Q: The target is phosphoenolpyruvate--glycerone phosphotransferase from Bacillales, possibly one domain of it: MINLILVSHSEKLAAGLKELLAEMAPDTPVLLAAGLADGSIGTDASRIEETMNELTDDGLILTDIGSATMNAELALELYSGDRSVQFVEAPLVEGAFLAAVLSGQSKSLDEIVTGVKSEFG

The starting antibody Fv is: VH: QVQLVQSGAEVKKPGSSVKVSCKASGYTFTSYWISWVRQAPGQGLEYLGIILPLISIANYNEKFKGRVTITADKSTSTAYMELSSLRSEDTAVYYCARAFDIFNLEKGDKYVWGQGTMVTVSS VL: DVVMTQSPLSLPVTLGQPASISCRSSQSVLHALGINRLYWFQQRPGQSPRRLIYEASNRDSGVPDRFSGSGSGTDFTLKISRVEAEDVGVYYCMQNYFLSATFGQGTKLEIK

Predicted complex (target, then binder):
Amino acid sequence: MINLILVSHSEKLAAGLKELLAEMAPDTPVLLAAGLADGSIGTDASRIEETMNELTDDGLILTDIGSATMNAELALELYSGDRSVQFVEAPLVEGAFLAAVLSGQSKSLDEIVTGVKSEFG
Amino acid sequence: QVQLVQSGAEVKKPGSSVKVSCKASGYTFTSYWISWVRQAPGQGLEYLGIILPLISIANYNEKFKGRVTITADKSTSTAYMELSSLRSEDTAVYYCARAFDIFNLEKGDKYVWGQGTMVTVSS
Amino acid sequence: DVVMTQSPLSLPVTLGQPASISCRSSQSVLHALGINRLYWFQQRPGQSPRRLIYEASNRDSGVPDRFSGSGSGTDFTLKISRVEAEDVGVYYCMQNYFLSATFGQGTKLEIK
Repeated sequence: MINLILVSHSEKLAAGLKELLAEMAPDTPVLLAAGLADGSIGTDASRIEETMNELTDDGLILTDIGSATMNAELALELYSGDRSVQFVEAPLVEGAFLAAVLSGQSKSLDEIVTGVKSEFG
Repeated sequence: QVQLVQSGAEVKKPGSSVKVSCKASGYTFTSYWISWVRQAPGQGLEYLGIILPLISIANYNEKFKGRVTITADKSTSTAYMELSSLRSEDTAVYYCARAFDIFNLEKGDKYVWGQGTMVTVSS
Repeated sequence: DVVMTQSPLSLPVTLGQPASISCRSSQSVLHALGINRLYWFQQRPGQSPRRLIYEASNRDSGVPDRFSGSGSGTDFTLKISRVEAEDVGVYYCMQNYFLSATFGQGTKLEIK
């Protein structure tokens, strides 16, 4: 199943969203790359890259706002692993929910990206 | 009060299609999953699929192999179920139901059923 | 596919006596969050179904307390402590593993 990577300035926000997604998409792997290393609010491209090294399948990155997107794009440029990883621009909660459901239906990464873009694009 | 009102009974020939409507009222239409269930005469309940109108995501019972399409119209608060390539064994009462909220957080919310729509498939 | 098996399929009961309906699933319906995704429905003759029990053991509002649900994982039971005439109908268990639901065959409860 396609893994989700939630990139958020807030570690607590990302963890809460993961909990909500588990109700409707319990089998979808959800990884968190949220907050700074010291637990403060922010995003960090190296933490996003480290999270991509934990993927069990191809991955989809979703971001909360502005600089999270920039850091996700940076992490994608730095990533040297064997997984296909994409970023999609969507509202974090609604986009992650749709992506998680589609992943749980065994959709491909391209199908999920297309579906999210079609709904929110 | 929560209410689901379905379209009227239909008589269809084998090989044709049927589209049953389900108009919702008394709640925020986009915030709840709507499921479709059928019951052949004298038989048990059979799940067809479900839709979330907010984001138009649906999931189907694999048994129907793409014969079922479930859609929703947010502007009219109406869900639809279309069954194609009808056979005599598709003769049943078709129900819509408001299932649970988006994240299933309102655990005590009632599962509200429509009145049912009889679809008869005969030569 | 998760197969739901009810027992018995026909249940004649004397008024005022207890009744018990078993439901077994072919695989665990216990969700990762510790929630059993198992539901009980009642269908009275000529009516749409109504939900009685959600998440194995919780009664819906307006459901009499003579109805109770129990069990976990693969084995579940619906009990009626004292059967009343209005309890006649067919009872279904349902699992809901994320959006993919399956019903049991139904148990027809009748008064002897």

A: All structures and binding effects here are computed, and however plausible, none is measured.

Q: Numbering each chain sequentially, what happens when light-chain Phe98 and Leu99 both change to Trp?

A: Light-chain Phe98 rests against target Met24, Ala25 and Pro26, while its neighbor has no consistent contact. The double mutant ranks lower, so the starting design remains the baseline. Its placement on the target is uncertain. Two large rings may crowd this loop, but neither mutation can be blamed alone.

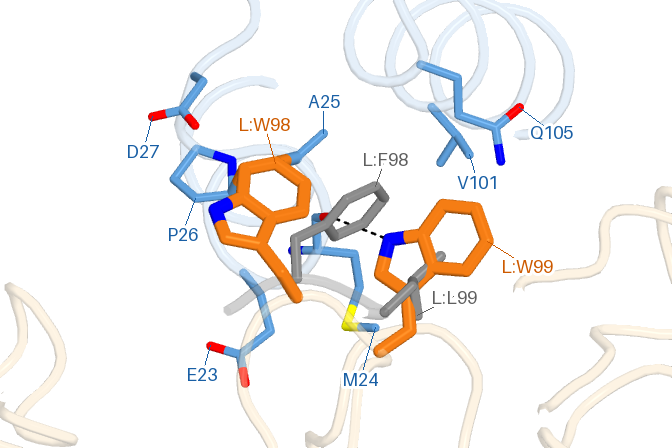
Light-chain Phe98 to Trp and Leu99 to Trp near target Met24, Ala25 and Pro26, with old side chains gray, new ones orange and target residues blue. Each close-up shows one of several predicted models, with close polar atoms joined by dashes; the description keeps to bonds found in a majority of the models.

Q: What about heavy-chain Ile102 to Met?

A: This isoleucine, in CDR-H3, lies against target Phe97. Predicted affinity rises, and the mutation joins the baseline. Methionine keeps the same partner, and light-chain Phe98 gains contact with target Asp27. A flexible, unbranched side chain may fit the aromatic ring more comfortably.

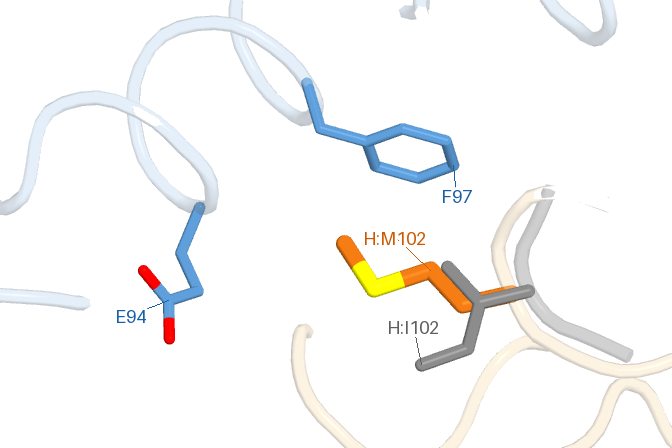
Heavy-chain Ile102 to Met beside target Glu94 and Phe97.

Q: And heavy-chain Phe103 to Asn, next door?

A: The phenylalanine covers a hydrophobic patch of target Leu20, Val93 and Phe97. Replacing it is predicted to destabilize the complex greatly. No reliable pose emerges, but a small polar amide is probably a poor substitute for a ring spanning these helical residues.

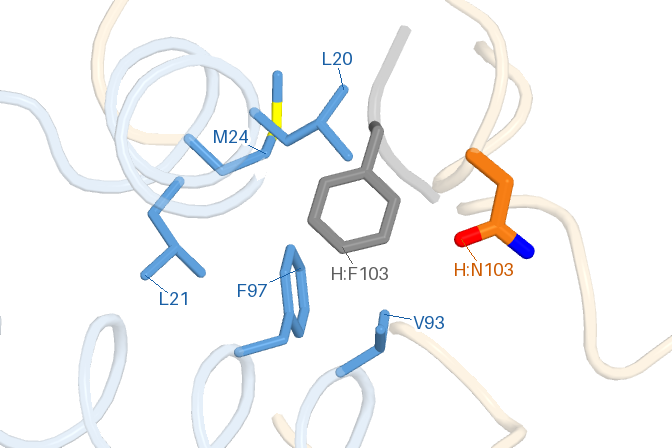
Heavy-chain Phe103 to Asn, overlaid on the baseline pose, with target Leu20, Val93 and Phe97.

Q: How does heavy-chain Leu54 to Val fare?

A: This CDR-H2 leucine only grazes target Glu94 and Glu119. The mutation is expected to hurt, so leucine stays. Valine still brushes target Glu119 but no longer reaches Glu94, while light-chain Tyr97 gains contact with target Pro26. These small shifts do not clearly explain the result.

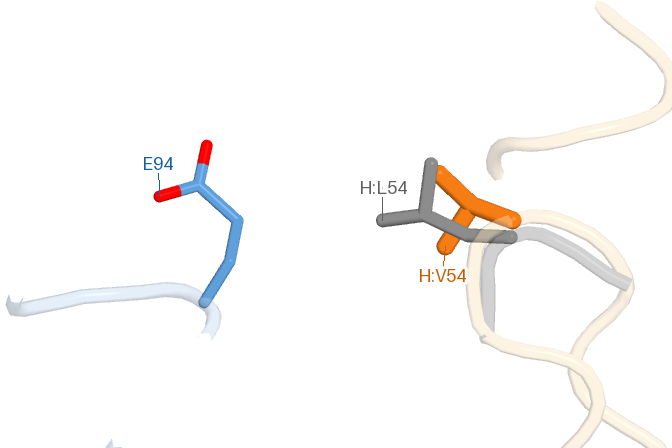
Heavy-chain Leu54 to Val near target Glu94.

Q: What does heavy-chain Leu52 to Phe do?

A: Also in CDR-H2, this leucine presses on target Phe97. The variant ranks below the baseline. The new ring still meets that residue, and heavy-chain Phe103 picks up target Leu21. However, heavy-chain Lys74 loses its salt bridge to target Glu119, and light-chain Phe98 loses target Asp27. The extra bulk may shift how the antibody sits.

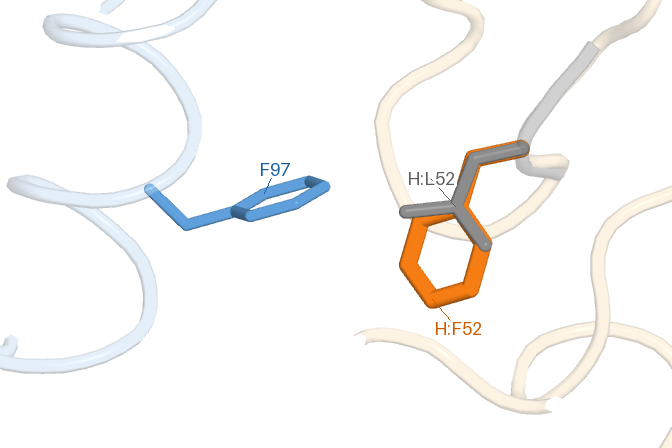
Heavy-chain Leu52 to Phe beside target Phe97.

Q: Suppose the mutation is heavy-chain Lys107 to Asn?

A: This CDR-H3 lysine makes only glancing contact with target Glu23. Predicted affinity falls sharply, and the variant cannot be placed with confidence. The positive charge may matter near that acidic residue even without a steady salt bridge, or the lysine may support the loop's shape.

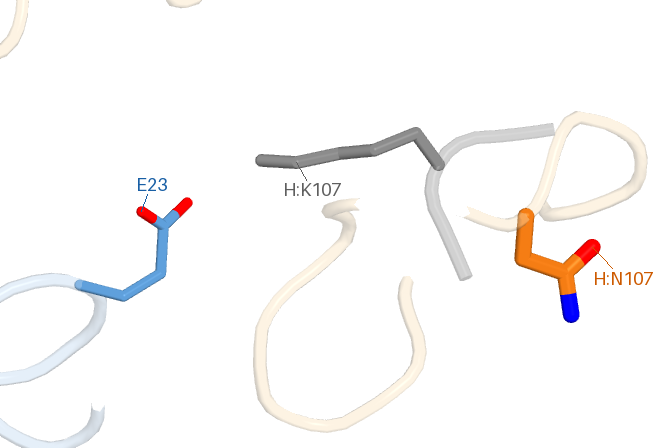
Heavy-chain Lys107 to Asn, superimposed on the baseline pose, near target Glu23.

Q: What comes of heavy-chain Leu52 to Lys?

A: The baseline still has leucine here, against target Phe97. Lysine ranks far lower, with no dependable picture of its contacts. Burying a charge is likely costly. Together with the phenylalanine result, this suggests a preference for a nonpolar side chain of moderate size.

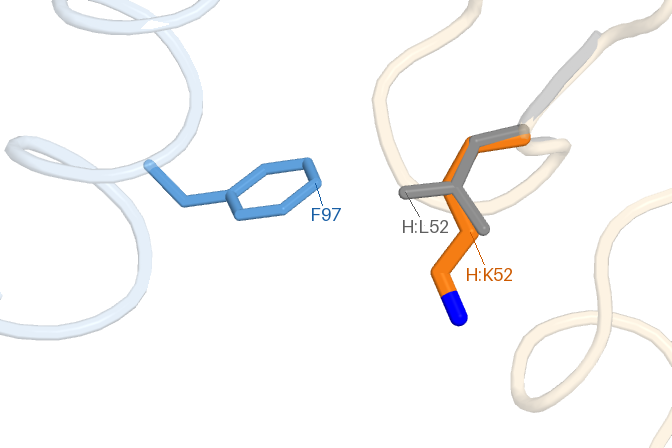
Heavy-chain Leu52 to Lys, placed on the baseline pose, beside target Phe97.

Q: How about heavy-chain Phe100 to Leu?

A: In the baseline, this CDR-H3 ring leans on target Met24. The mutation is expected to hurt badly and leaves the binding geometry unclear. Leucine is also hydrophobic, so the ring's size or flat shape probably matters, either against the methionine or in bracing the antibody's own loops.

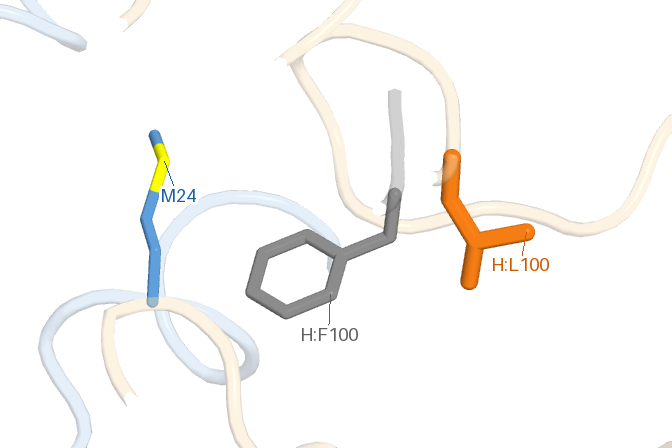
Heavy-chain Phe100 to Leu next to target Met24.

Q: What if a round combines heavy-chain Asn59 to Leu with light-chain Phe98 to Tyr?

A: The asparagine, in CDR-H2, lightly touches target Gln105, and the phenylalanine, in CDR-L3, now rests on target Pro26 and Asp27. The pair is predicted to destabilize the complex and is not kept. The new contacts are uncertain. Losing a polar partner for the glutamine or adding a hydroxyl by the target loop could each contribute.

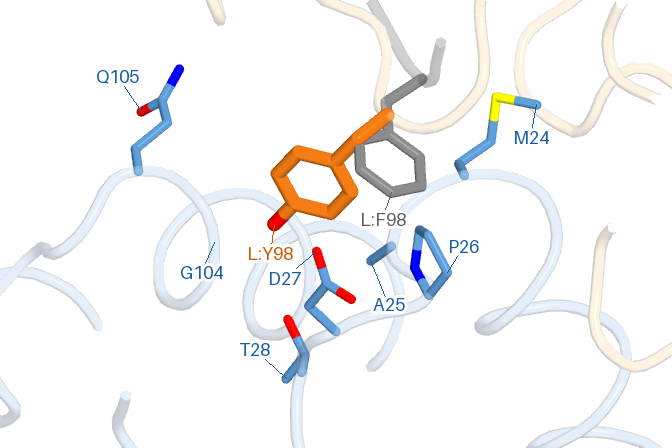
Light-chain Phe98 to Tyr near target Met24, Pro26 and Asp27.

Q: And light-chain Arg37 to Ser together with light-chain Tyr97 to Phe?

A: The arginine, in CDR-L1, forms a salt bridge with target Glu23 and a hydrogen bond to its backbone. The tyrosine has no stable contact in this baseline. Predicted affinity falls steeply, and there is no trustworthy pose. Serine lacks arginine's charge and reach, which is a plausible cause, although the round does not separate the mutations.

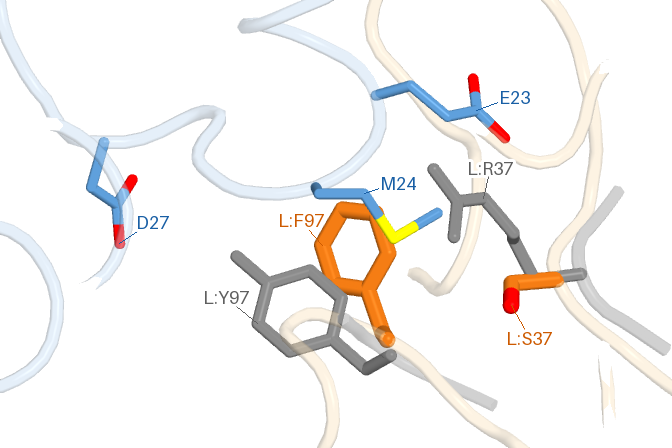
Light-chain Arg37 to Ser and Tyr97 to Phe with target Glu23, Met24 and Asp27.

Q: Where do heavy-chain Tyr32 to Phe and heavy-chain Met102 to Arg leave the design?

A: The CDR-H1 tyrosine makes no lasting contact with the target, while the methionine sits against target Phe97. This combination ranks far below the baseline, and its docking is unresolved. Arginine may be too long and too polar for that hydrophobic spot, though an effect of the lost tyrosine hydroxyl cannot be excluded.

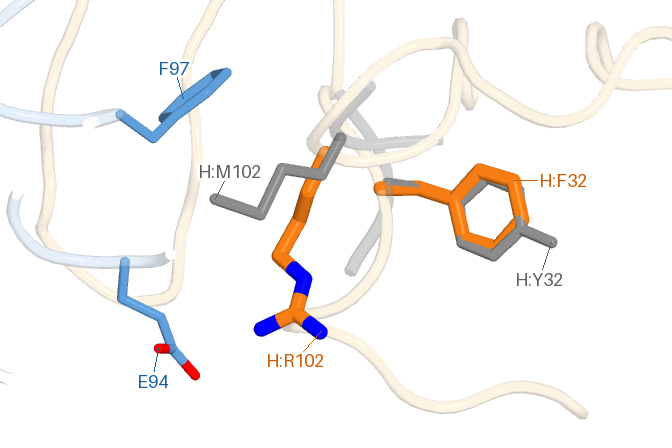
Heavy-chain Met102 to Arg and Tyr32 to Phe, overlaid on the baseline pose, with target Glu94 and Phe97.

Q: What follows from heavy-chain Trp33 to Val plus heavy-chain Ile57 to Ser?

A: The tryptophan, in CDR-H1, spans target Met24 and Phe97. The isoleucine, in CDR-H2, nestles against target Leu98, Val101 and Leu102. Changing both is predicted to destabilize the complex severely, so both stay as they were. No clear pose is available, but each mutation removes nonpolar surface that probably helps cover the target's hydrophobic face. Their separate costs are unknown.

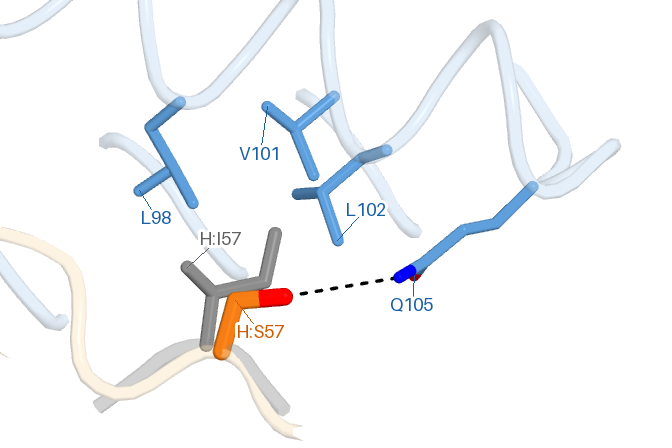
Heavy-chain Ile57 to Ser beside target Leu98, Val101 and Leu102.

Q: What is the effect of light-chain Phe98 to Gly?

A: The ring lies against target Pro26 and Asp27. Removing it is predicted to stabilize the complex, and glycine enters the baseline alongside heavy-chain Met102. Glycine only skims target Glu23, Met24 and Pro26, but light-chain Tyr97 now settles against target Pro26 and Asp27 and hydrogen-bonds to the latter. The salt bridge from heavy-chain Lys74 to target Glu119 is lost.

Extra room or backbone freedom may let the neighboring tyrosine fit better. That would agree with the lower ranks of the variants carrying larger rings here, though each had another mutation too. A side chain can touch the target without being the best choice for its position.

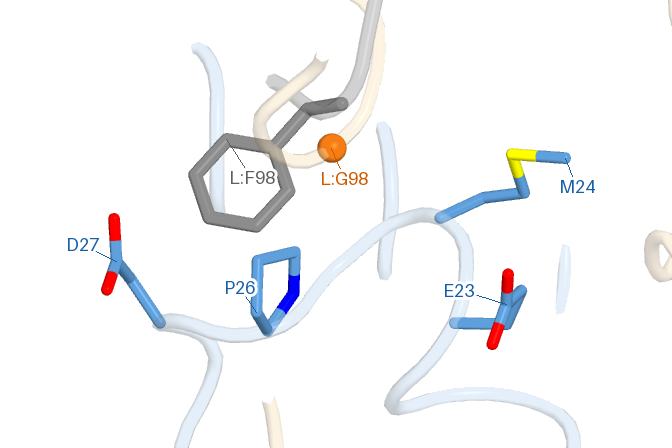
Light-chain Phe98 to Gly near target Glu23, Met24, Pro26 and Asp27.

Q: How do heavy-chain Ile55 to Phe and heavy-chain Asn104 to Gly fare together?

A: The isoleucine, in CDR-H2, contacts target Phe97, Leu98, Glu119 and Phe120. The asparagine, in CDR-H3, touches target Glu23 and hydrogen-bonds to it. Predicted affinity rises greatly, and both mutations pass into the baseline.

Phenylalanine keeps the same partners, while glycine just brushes target Glu23 and Met24. Target Glu23 gains packing from heavy-chain Leu105 and a hydrogen bond from light-chain His31, and light-chain Leu99 reaches target Gln105. Meanwhile, heavy-chain Trp33, Ile57 and Phe100 lose contact with target Phe97, Leu102 and Met24, respectively. The ring may fill its largely hydrophobic site more fully, and glycine may let nearby loops close around the glutamate, but neither mutation can be credited alone.

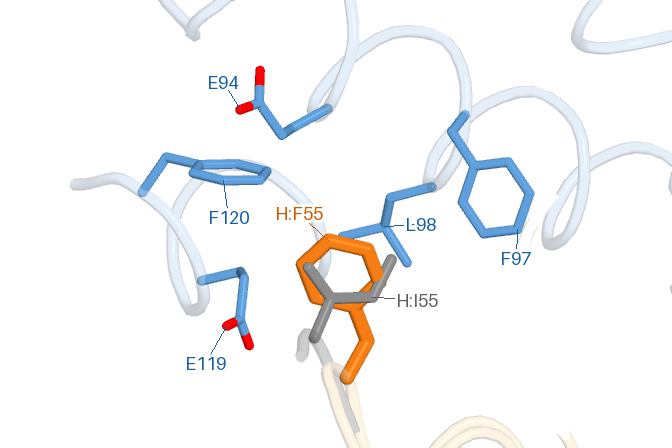
Heavy-chain Ile55 to Phe among target Phe97, Leu98, Glu119 and Phe120.

Q: What about light-chain Gly98 to Asp?

A: The glycine sits in faint contact with target Glu23, Met24 and Pro26. Aspartate is expected to hurt considerably, so glycine stays. The new side chain finds no steady partner. Heavy-chain Leu105 loses target Leu20 and Glu23, and light-chain His31 loses its hydrogen bond to that glutamate, which now lies close to the like-charged light-chain Glu55. Heavy-chain Phe100 regains target Met24 and light-chain His31 meets target Pro26, apparently without compensating. Adding negative charge beside an acidic target loop probably disturbs the fit.

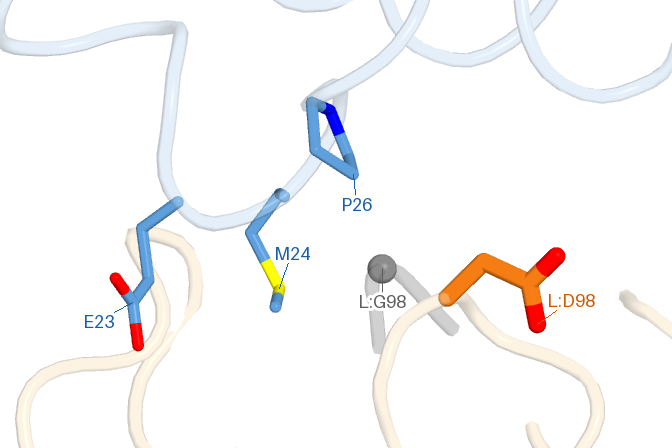
Light-chain Gly98 to Asp near target Glu23, Met24 and Pro26.

Q: Which design ranks highest overall?

A: It carries heavy-chain Ile55 to Phe, Ile102 to Met and Asn104 to Gly, plus light-chain Phe98 to Gly. It ranks far higher than the start, and its interface is predicted with confidence.

Its sequence is: VH: QVQLVQSGAEVKKPGSSVKVSCKASGYTFTSYWISWVRQAPGQGLEYLGIILPLFSIANYNEKFKGRVTITADKSTSTAYMELSSLRSEDTAVYYCARAFDMFGLEKGDKYVWGQGTMVTVSS VL: DVVMTQSPLSLPVTLGQPASISCRSSQSVLHALGINRLYWFQQRPGQSPRRLIYEASNRDSGVPDRFSGSGSGTDFTLKISRVEAEDVGVYYCMQNYGLSATFGQGTKLEIK

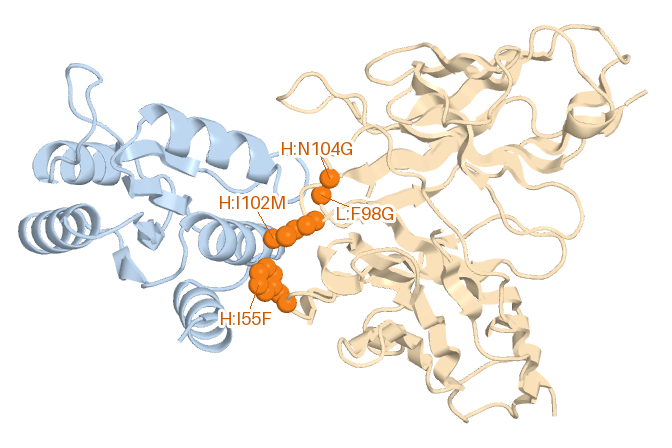
The whole final complex, with the target pale blue, the antibody pale orange and side chains that differ from the start as orange spheres.

Q: What does this target want from a binder?

A: The predictions favor hydrophobic cover for its helices, centered on target Phe97. Heavy-chain Leu52, Phe55, Met102 and Phe103 all meet that ring. The preferred side chains are medium-sized and aliphatic at 52, flexible and nonpolar at 102, and aromatic at 103, while a ring at 55 is favored in combination with heavy-chain Gly104. Around them, heavy-chain Ile57 covers target Leu98 and Val101, heavy-chain Trp33 covers target Met24, and heavy-chain Leu105 reaches target Leu20.

They also favor positive or hydrogen-bonding partners for the acidic loop: light-chain Arg37 and His31 for target Glu23, and light-chain Tyr97 for target Asp27, with light-chain Gly98 apparently leaving room. At another edge, heavy-chain Asn59 and the backbone of heavy-chain Ala58 hydrogen-bond to target Gln105.

The predictions argue against charged or small polar residues in the hydrophobic center, extra bulk at heavy-chain position 52, and an acid or large ring at light-chain position 98. They also favor keeping heavy-chain Phe100 and Lys107, whose modelled importance is greater than their sparse contacts suggest.